# Editing a minibinder against an archaeal 2-phosphoglycerate kinase

The target is 2-phosphoglycerate kinase from an unclassified member of Candidatus Altiarchaeales, and the sequence may cover just one domain.

Target sequence: MKKKPLIILLGGSSGVGTSTVSVELSKKLDITHVVETDYIREVLRGIIEDRYSPILHRSSYNAYEALPGYEWLSKYMKFDKLVLTGFVHHISMISPAVGQIIERAVDDVNNLIIEGVHWCDDIPLQKFKNRADIHEFILSVDEEIHKGRFLKRAMEKKRGEKHLGYFDEIRITHDYLVTRAKKKNIPVIDTNRSVDDIVRDLIKYINRSPEK

Starting binder, 94 residues: NEIKEVIIKLWAVVGEKIVKEMGNSEKKKELVKKAEKEAKKEAKKIKNASTKDKIIFGKFQYKLIRSFSFMFEDDDDQDFDALLKKLKKLIKKL

This is the structural model for those sequences.
């Protein structure tokens, strides 16, 4: 009987800590294949011209500014719905490639961690139900701590200034992912604590349903 | 140009859904016309387009229209859903 690969999907909005947690989790579980969905997006941006999808060529949280008819939509749509329309479209452009990466890992019987913001229903996880041990998680963070992380990045001359300019949009996408996770019974993991504590909880969740 | 016509119809319905969400029926007709004008602008991008460009544009329009419809809760519009499914099938035939 072939051993099922472990596939871990670690989702969250910008700044919740998916990259940091995925690195530590990969070390603890000895998983060498870690994929960041931001790089998948960059590959797609290199292939798909801006004229076909201006939304792909924006960040997930500001994609709404590239919606057709933005000038009049912004006057008539509620702001959170406007942001989420752009967000959902943006992530749907990347998610089919995520599905292909999962299929390759399952076919090769490779353990895999995928982390990032580009998480939506277009990923056909049900197709792998009997061939892989799949665990989905959404990371969450309190608003003040979230803002503090971007302030620190701005002081260190990283990309925190752009994120601060779009902080309301990022919180809208954060809350959307958390709400969606709760409706789908996907564990929401609080990141207001140490990385070690977070990883310990993730491993506990993974071990609740041991392979039979 | 069947794909273009379906895209325009779908965008008109999206405009009606946006107006319904806002709750101001007096401006409904005006805002639906704005959505139709925007839909024609989007569809113009495929004018004289190669089959490859029509496929790419069609897939992106399908996903974009679906993203708008996803934001409207409890809107069981079977005619809209049928049009969206028709668009997906038309793109697949290309």
């Amino acid at each position: 009987m072939k051993k099922k690969p472990l596939i871990i999907l670690l989702g969250g909005s910008s700044g919740v800590g998916t990259s940091t947690v995925s690195v530590e989790l990969s070390k603890k579980l000895d998983i060498t294949h870690v994929v960041e969905t931001d790089y998948i997006r960059e590959v797609l941006r290199g292939i798909i011209e801006d004229r076909y999808s201006p939304i792909l060529h924006r960040s997930s949280y500001n994609a709404y500014e590239a919606l057709p008819g933005y000038e009049w939509l912004s006057k008539y749509m509620k702001f959170d719905k406007l942001v989420l329309t752009g967000f959902v479209h943006h992530i749907s452009m990347i998610s089919p490639a995520v599905g292909q990466i999962i299929e390759r890992a399952v076919d090769d019987v490779n353990n895999l961690i995928i982390e990032g913001v580009h998480w939506c229903d277009d990923i056909p996880l049900q197709k792998f139900k009997n061939r892989a041990d799949i665990h989905e998680f959404i990371l969450s963070v309190d608003e003040e701590i979230h803002k503090g992380r971007f302030l620190k990045r701005a002081m260190e001359k990283k990309r925190g200034e752009k994120h601060l300019g779009y902080f309301d949009e990022i919180r809208i996408t954060h809350d959307y992912l958390v709400t969606r996770a709760k409706k789908k019974n996907i564990p929401v993991i609080d990141t207001n604590r140490s990385v070690d504590d977070i990883v310990r909880d993730l491993i506990k969740y993974i071990n609740r349903s041991p392979e039979k | 140009n069947e794909i273009k016509e379906v895209i325009i119809k779908l965008w008109a319905v999206v405009g009606e859904k946006i107006v319904k969400e806002m709750g101001n029926s007096e401006k409904k007709k005006e805002l639906v016309k704005k959505a139709e004008k925007e839909a024609k602008k989007e569809a113009k991008k495929i004018k004289n387009a190669s089959t490859k460009d029509k496929i790419i544009f069609g897939k992106f329009q399908y996903k974009l229209i679906r993203s708008f419809s996803f934001m409207f809760e409890d809107d069981d519009d079977q005619d809209f859903d049928a049009l969206l499914k028709k668009l997906k099938k038309l793109i697949k035939k290309l």

The target site consists of helices and loops. It offers aromatic side chains at Tyr52, Trp72 and Tyr76, a loop at Pro68 and Gly69, and a helical face running from Lys81 through His89 to Met93. The binder meets it with helices 1, 2 and 3.

All structures and binding effects here are predicted by computation rather than measured. Each step edits the working design, the best so far, and is compared with it.

## Contacts around target Trp72 and Met77

Step 1 makes Phe68Met on binder helix 3, where the phenylalanine rests against target Leu67, Leu73, Met77 and Thr85. Predicted binding is essentially unchanged, and the edit is not kept. Methionine retains only Thr85, which suggests that the ring's wider reach is dispensable.

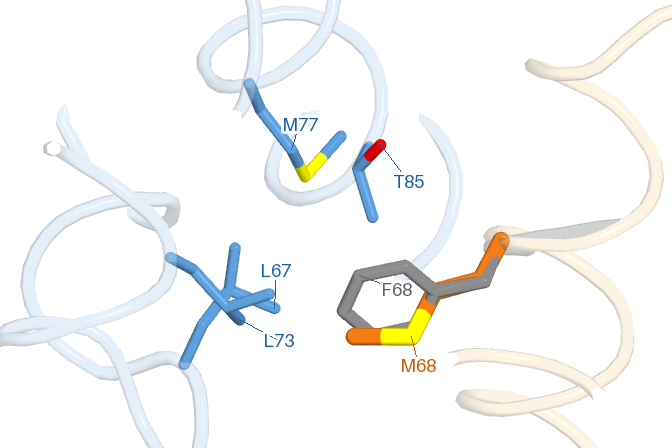
Phe68Met beside target Leu67, Leu73, Met77 and Thr85, with the old side chain in gray, the new one in orange and target residues in blue. Each close-up shows one of several predicted models, with close polar atoms joined by dashes; the description keeps to bonds found in a majority of the models.

Step 2 tries Ala35Arg on helix 2, where alanine lies against target Trp72. The result is a large predicted loss, so alanine stays. The variant has no reliable bound pose, probably because a long, charged side chain cannot fit where a methyl group sat.

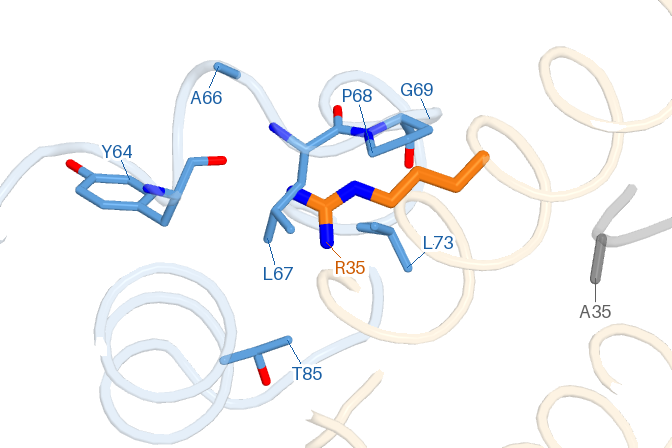
Ala35Arg laid onto the earlier design's pose, among target residues including Leu67, Pro68, Gly69 and Leu73.

Step 3 combines Glu21His, Glu38Leu and Phe68Met. Binder Glu21 forms a salt bridge with target Lys81, Glu38 touches the target's Pro68 loop and hydrogen-bonds to the Gly69 backbone, and Phe68 occupies its hydrophobic patch. The prediction stays about level, and the edits are set aside. His21 loses steady contact, Leu38 touches the loop without the hydrogen bond, and Met68 only grazes the target. Binder Glu73 now pairs with Lys81, which may offset these losses.

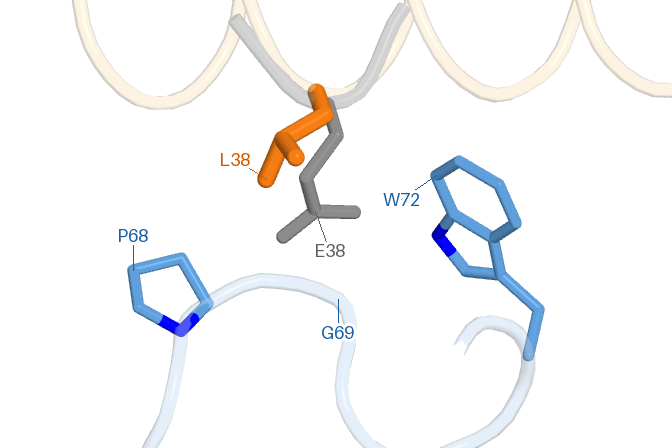
Glu38Leu with target Pro68, Gly69 and Trp72.

## The helix 3 face and its surroundings

Step 4 makes Ile18Leu, Asp53Ala and Phe68Leu. Binder Ile18 and Phe68 both touch target Met77, while Asp53 pairs with target Arg51 and hydrogen-bonds to Tyr52. A predicted loss follows, and the set is dropped. The new contacts are uncertain. Removing the aspartate's polar interactions is a plausible cause, but no edit is isolated.

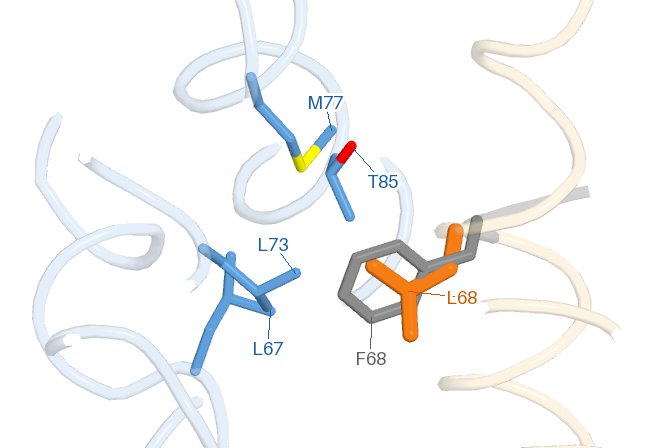
Phe68Leu with target Leu67, Leu73, Met77 and Thr85.

In step 5, Arg66Trp replaces a helix 3 arginine that forms a salt bridge with target Asp122. This gives a predicted loss, and arginine remains. The binder cannot be placed with confidence, so the cost could come from either the missing charge or the bulky indole ring.

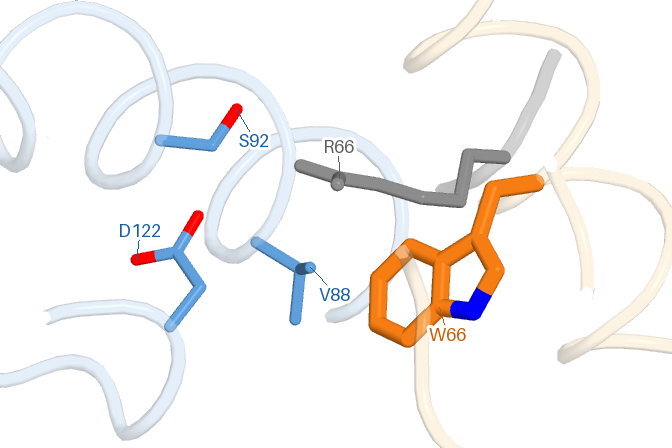
Arg66Trp with target Val88, Ser92 and Asp122.

Step 6 makes Ile3Leu near the start of helix 1, where isoleucine has no lasting contact with the target. There is no appreciable predicted change, and the working design stands. Leucine makes no steady contact either, consistent with a conservative swap away from the interface.

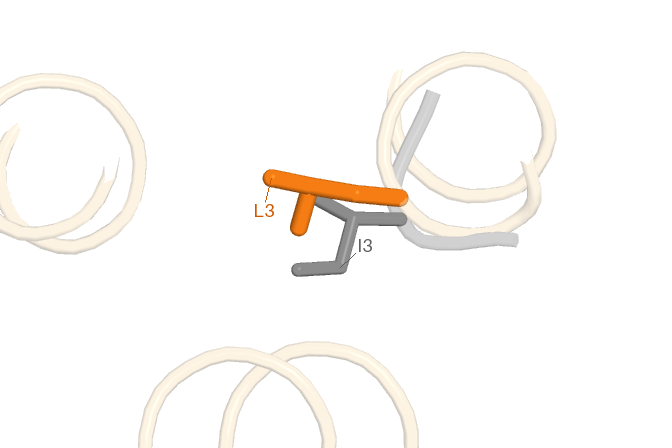
Ile3Leu, with no target residue near enough to draw.

Step 7 tries Ser67Asn on helix 3. The serine sits against target His89 and hydrogen-bonds to its backbone. The edit brings a predicted loss and is discarded. No dependable pose emerges, but the longer amide may fit poorly so close to the target helix.

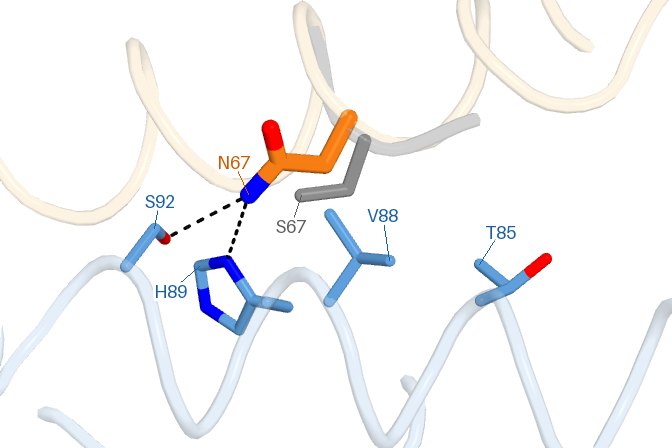
Ser67Asn with target Thr85, Val88, His89 and Ser92.

## Helices 2 and 3 around the target's Pro68 loop

Step 8 makes Glu42Tyr on helix 2, where glutamate leans on target Pro68. The outcome is a predicted loss, so Glu42 stays. Without a trustworthy pose, the contacts offer no explanation, though a rigid ring might crowd the loop.

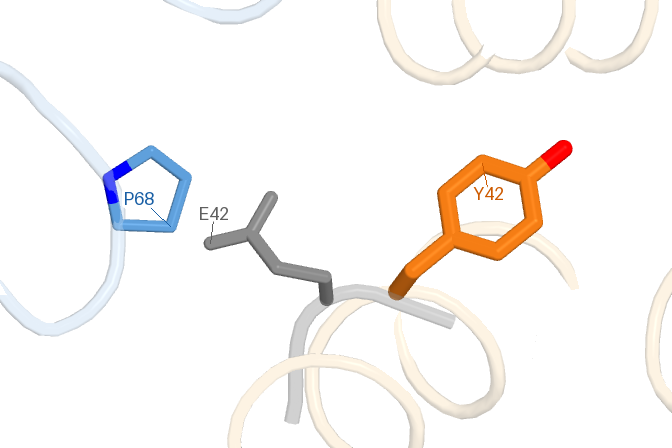
Glu42Tyr laid onto the earlier design's pose, beside target Pro68.

Step 9, Phe68Pro, returns to the ring lying among target Leu67, Leu73, Met77 and Thr85. The predicted loss is large, and the edit is rejected. The bound arrangement is unresolved. Since methionine is tolerated here, the likely problem is the backbone: proline lacks an amide hydrogen and could distort helix 3.

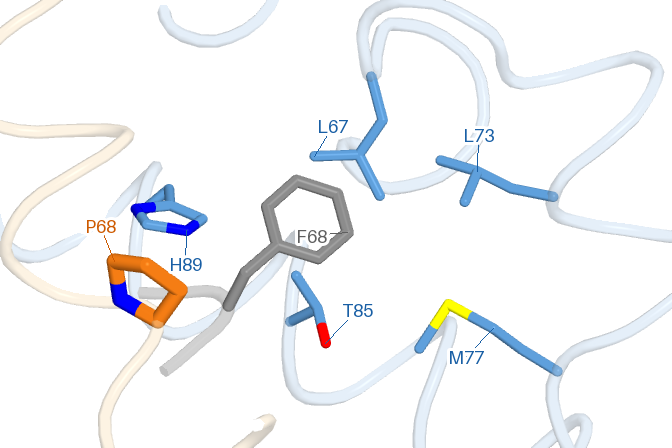
Phe68Pro with target Leu67, Leu73, Met77, Thr85 and His89.

Step 10 makes Leu64Lys on helix 3. Leucine nestles against target Pro68 and His89, with a backbone hydrogen bond to the latter. A large predicted loss keeps leucine in place. The variant finds no convincing pose, probably because it brings a charge into a spot suited to nonpolar packing.

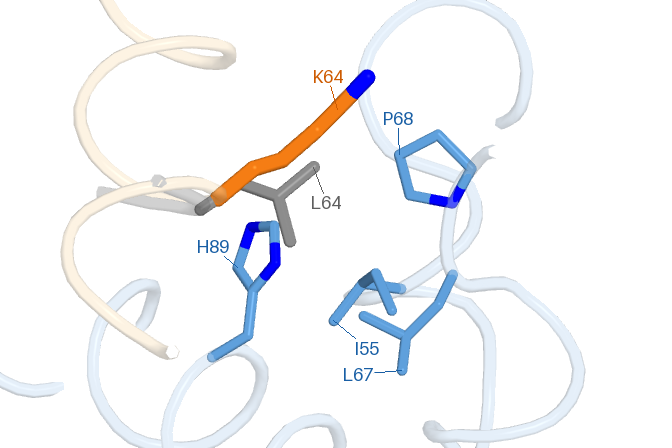
Leu64Lys with target Ile55, Leu67, Pro68 and His89.

In step 11, Ala35Gly removes the methyl group that touches target Trp72. This yields a predicted gain and becomes the working design. Glycine hardly reaches Trp72, but binder Glu38 now hydrogen-bonds to that tryptophan and Ile18 meets target Tyr76, while Phe68 loses target Leu67. Less bulk may let the surfaces settle together, which also fits the arginine result.

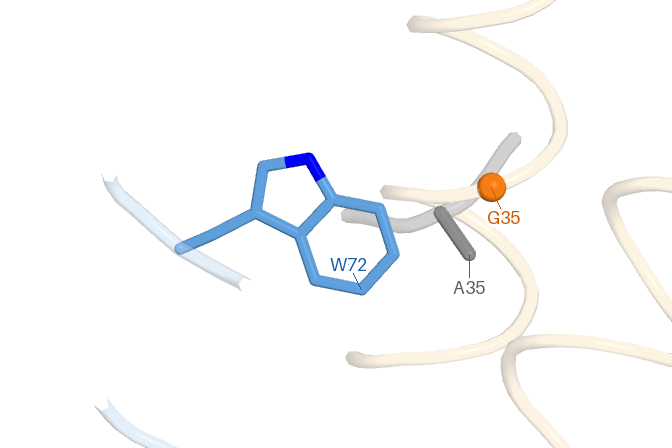
Ala35Gly beside target Trp72.

## Polar positions and neighbouring packing

Step 12 pairs Glu38Asp with Ser67Ala. Binder Glu38 hydrogen-bonds to target Trp72 and the Gly69 backbone, while Ser67 touches target Val88 and bonds to the His89 backbone. Together they produce a large predicted loss, and neither is kept. No reliable contacts can be read. Aspartate may be too short to reach, and alanine has no hydroxyl, but their effects cannot be separated.

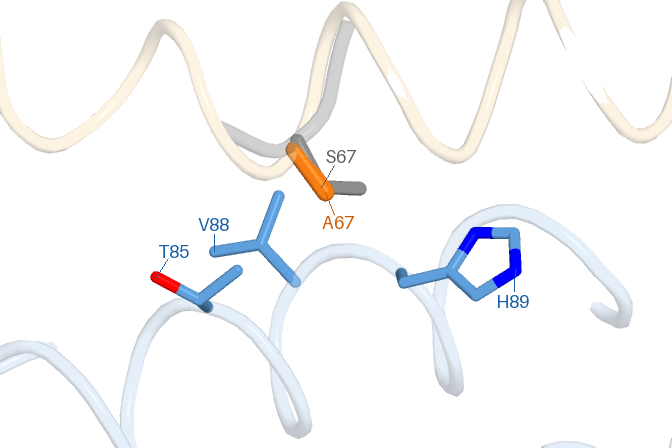
Ser67Ala with target Thr85, Val88 and His89.

Step 13, Lys59Glu, reverses a charge on helix 3 at a position with no steady target partner. It gives a predicted gain and is carried forward. Glu59 also lacks a partner, although binder Phe57 now touches target Tyr52. The contacts do not clearly explain the gain, which may be indirect or electrostatic.

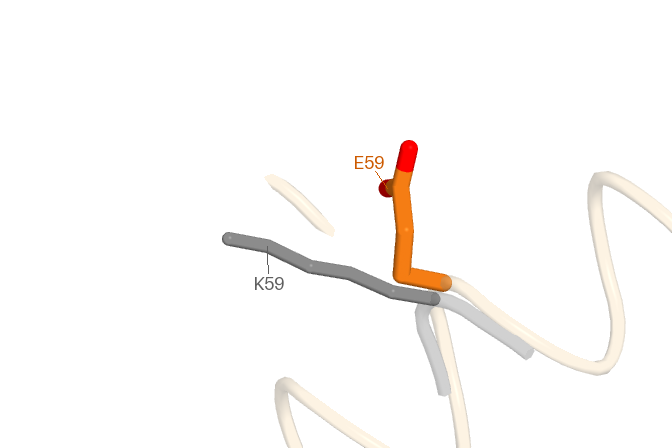
Lys59Glu, with no target residue close enough to show.

Step 14 combines Glu21Lys, Lys63Arg and Phe68Ser. Binder Glu21 touches target Lys78 and pairs with Lys81, Lys63 bonds to the target's Ser92 backbone, and Phe68 contacts target Leu73, Met77 and Thr85. The set is dropped after a large predicted loss. Its pose is uncertain. Repulsion between lysines and the removal of hydrophobic packing are both plausible causes, and the arginine may contribute too.

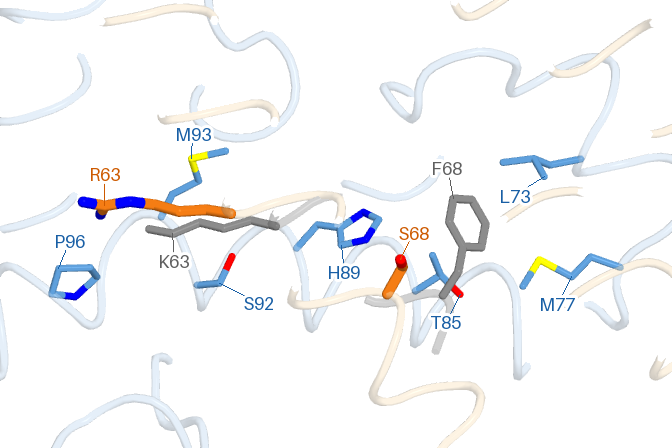
Lys63Arg and Phe68Ser with target residues including Leu73, Met77, Thr85, Ser92 and Met93.

Step 15 makes Glu21Asp and Leu90Ala. The glutamate faces target Lys78 and Lys81, whereas Leu90, on binder helix 4, has no regular target contact. A predicted gain puts both edits into the working design. Asp21 preserves the salt bridge, and Ala90 remains off the interface. Binder Trp11 gains target Leu73, and Phe60 trades target Ile48, Tyr52 and Met93 for Ile55 and Pro68. The shorter acid may help reseat the binder, though neither edit is tested alone.

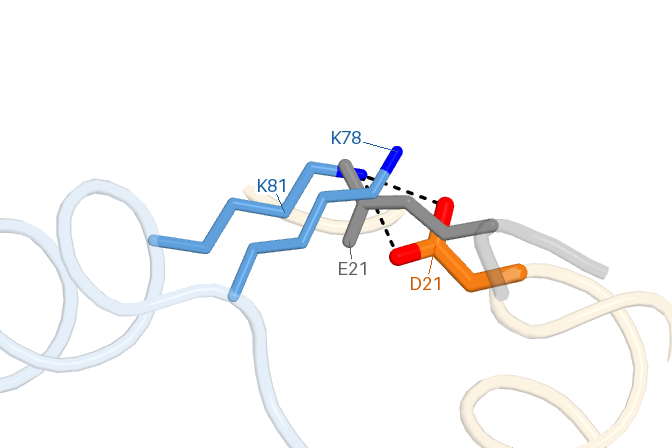
Glu21Asp with target Lys78 and Lys81.

Step 16 tries Asp21Gln with Lys45Ala. The aspartate pairs with target Lys81, and binder Lys45, on helix 2, just brushes target Arg51 and Tyr52. The predicted loss is large, so both residues stay. The variant cannot be positioned reliably. Neutralizing position 21 could matter, but step 3 tolerates histidine there in another background, so losing Lys45 may matter as well.

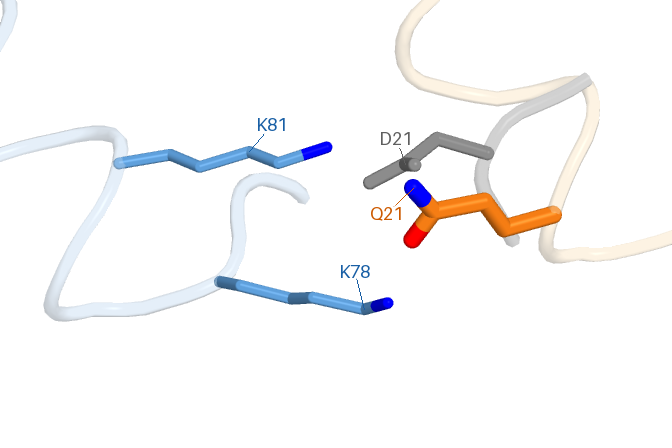
Asp21Gln laid onto the earlier design's pose, with target Lys78 and Lys81.

Step 17 combines Ala39Gly, Phe60Ile and Ser67Thr. Binder Ala39 has no steady target contact. Phe60 spans target Ser53, Pro54, Ile55, Pro68 and His89, and Ser67 touches target Thr85 and bonds to the His89 backbone. The result is a predicted gain, and all three are kept.

Gly39 still has no partner. Ile60 lies against target Tyr52, Ser53 and Met93, and Thr67 fits against Thr85, Val88 and His89 without serine's hydrogen bond. Binder Lys45 now bonds to the target's Arg51 backbone, while Arg66 loses its salt bridge and Asp53 approaches the like-charged target Glu49. Better packing may outweigh these costs, but no single edit earns the credit.

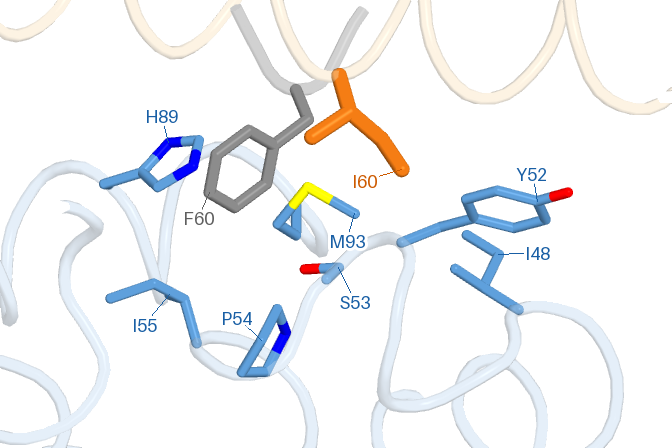
Phe60Ile with target residues including Tyr52, Ser53, Ile55, His89 and Met93.

## The whole interface

The step 17 design is the best overall, with a large predicted gain over the start. It carries Glu21Asp, Ala35Gly, Ala39Gly, Lys59Glu, Phe60Ile, Ser67Thr and Leu90Ala.

Final sequence: NEIKEVIIKLWAVVGEKIVKDMGNSEKKKELVKKGEKEGKKEAKKIKNASTKDKIIFGEIQYKLIRTFSFMFEDDDDQDFDALLKKLKKAIKKL

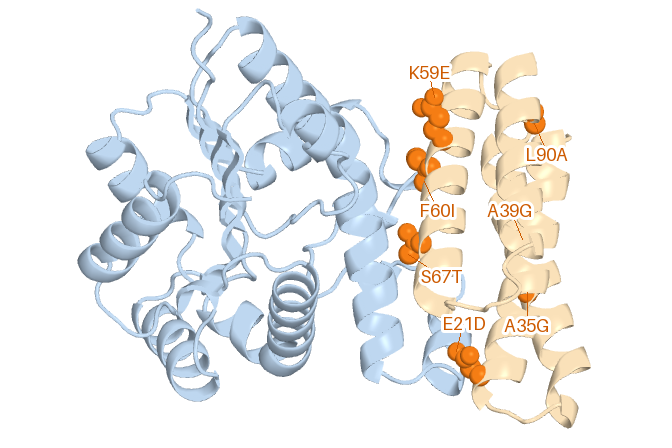
The final complex, with the target in pale blue, the binder in pale orange and side chains that differ from the start as orange spheres.

The predictions favor a largely nonpolar helix 3 face, with binder Ile60 near target Tyr52 and Met93, Leu64 on His89, a compact hydroxyl-bearing residue at 67, and phenylalanine or methionine at 68. Binder Phe70 and Met71 extend this face, and Trp11, Ile18, Met22 and Leu31 cover the target's Trp72 and Tyr76 region, though none of these is tested alone.

Around that core, they favor minimal bulk at binder position 35, glutamate at 38 to reach target Gly69 and Trp72, and an acid at 21 facing Lys81. The last two preferences rest on combined edits, and step 3 shows that they are not absolute. Glutamate is also preferred to lysine at 59, for unclear reasons. The predictions argue against a long, charged residue at 35, lysine at 64, asparagine at 67, proline at 68, and large aromatic rings at 42 or 66.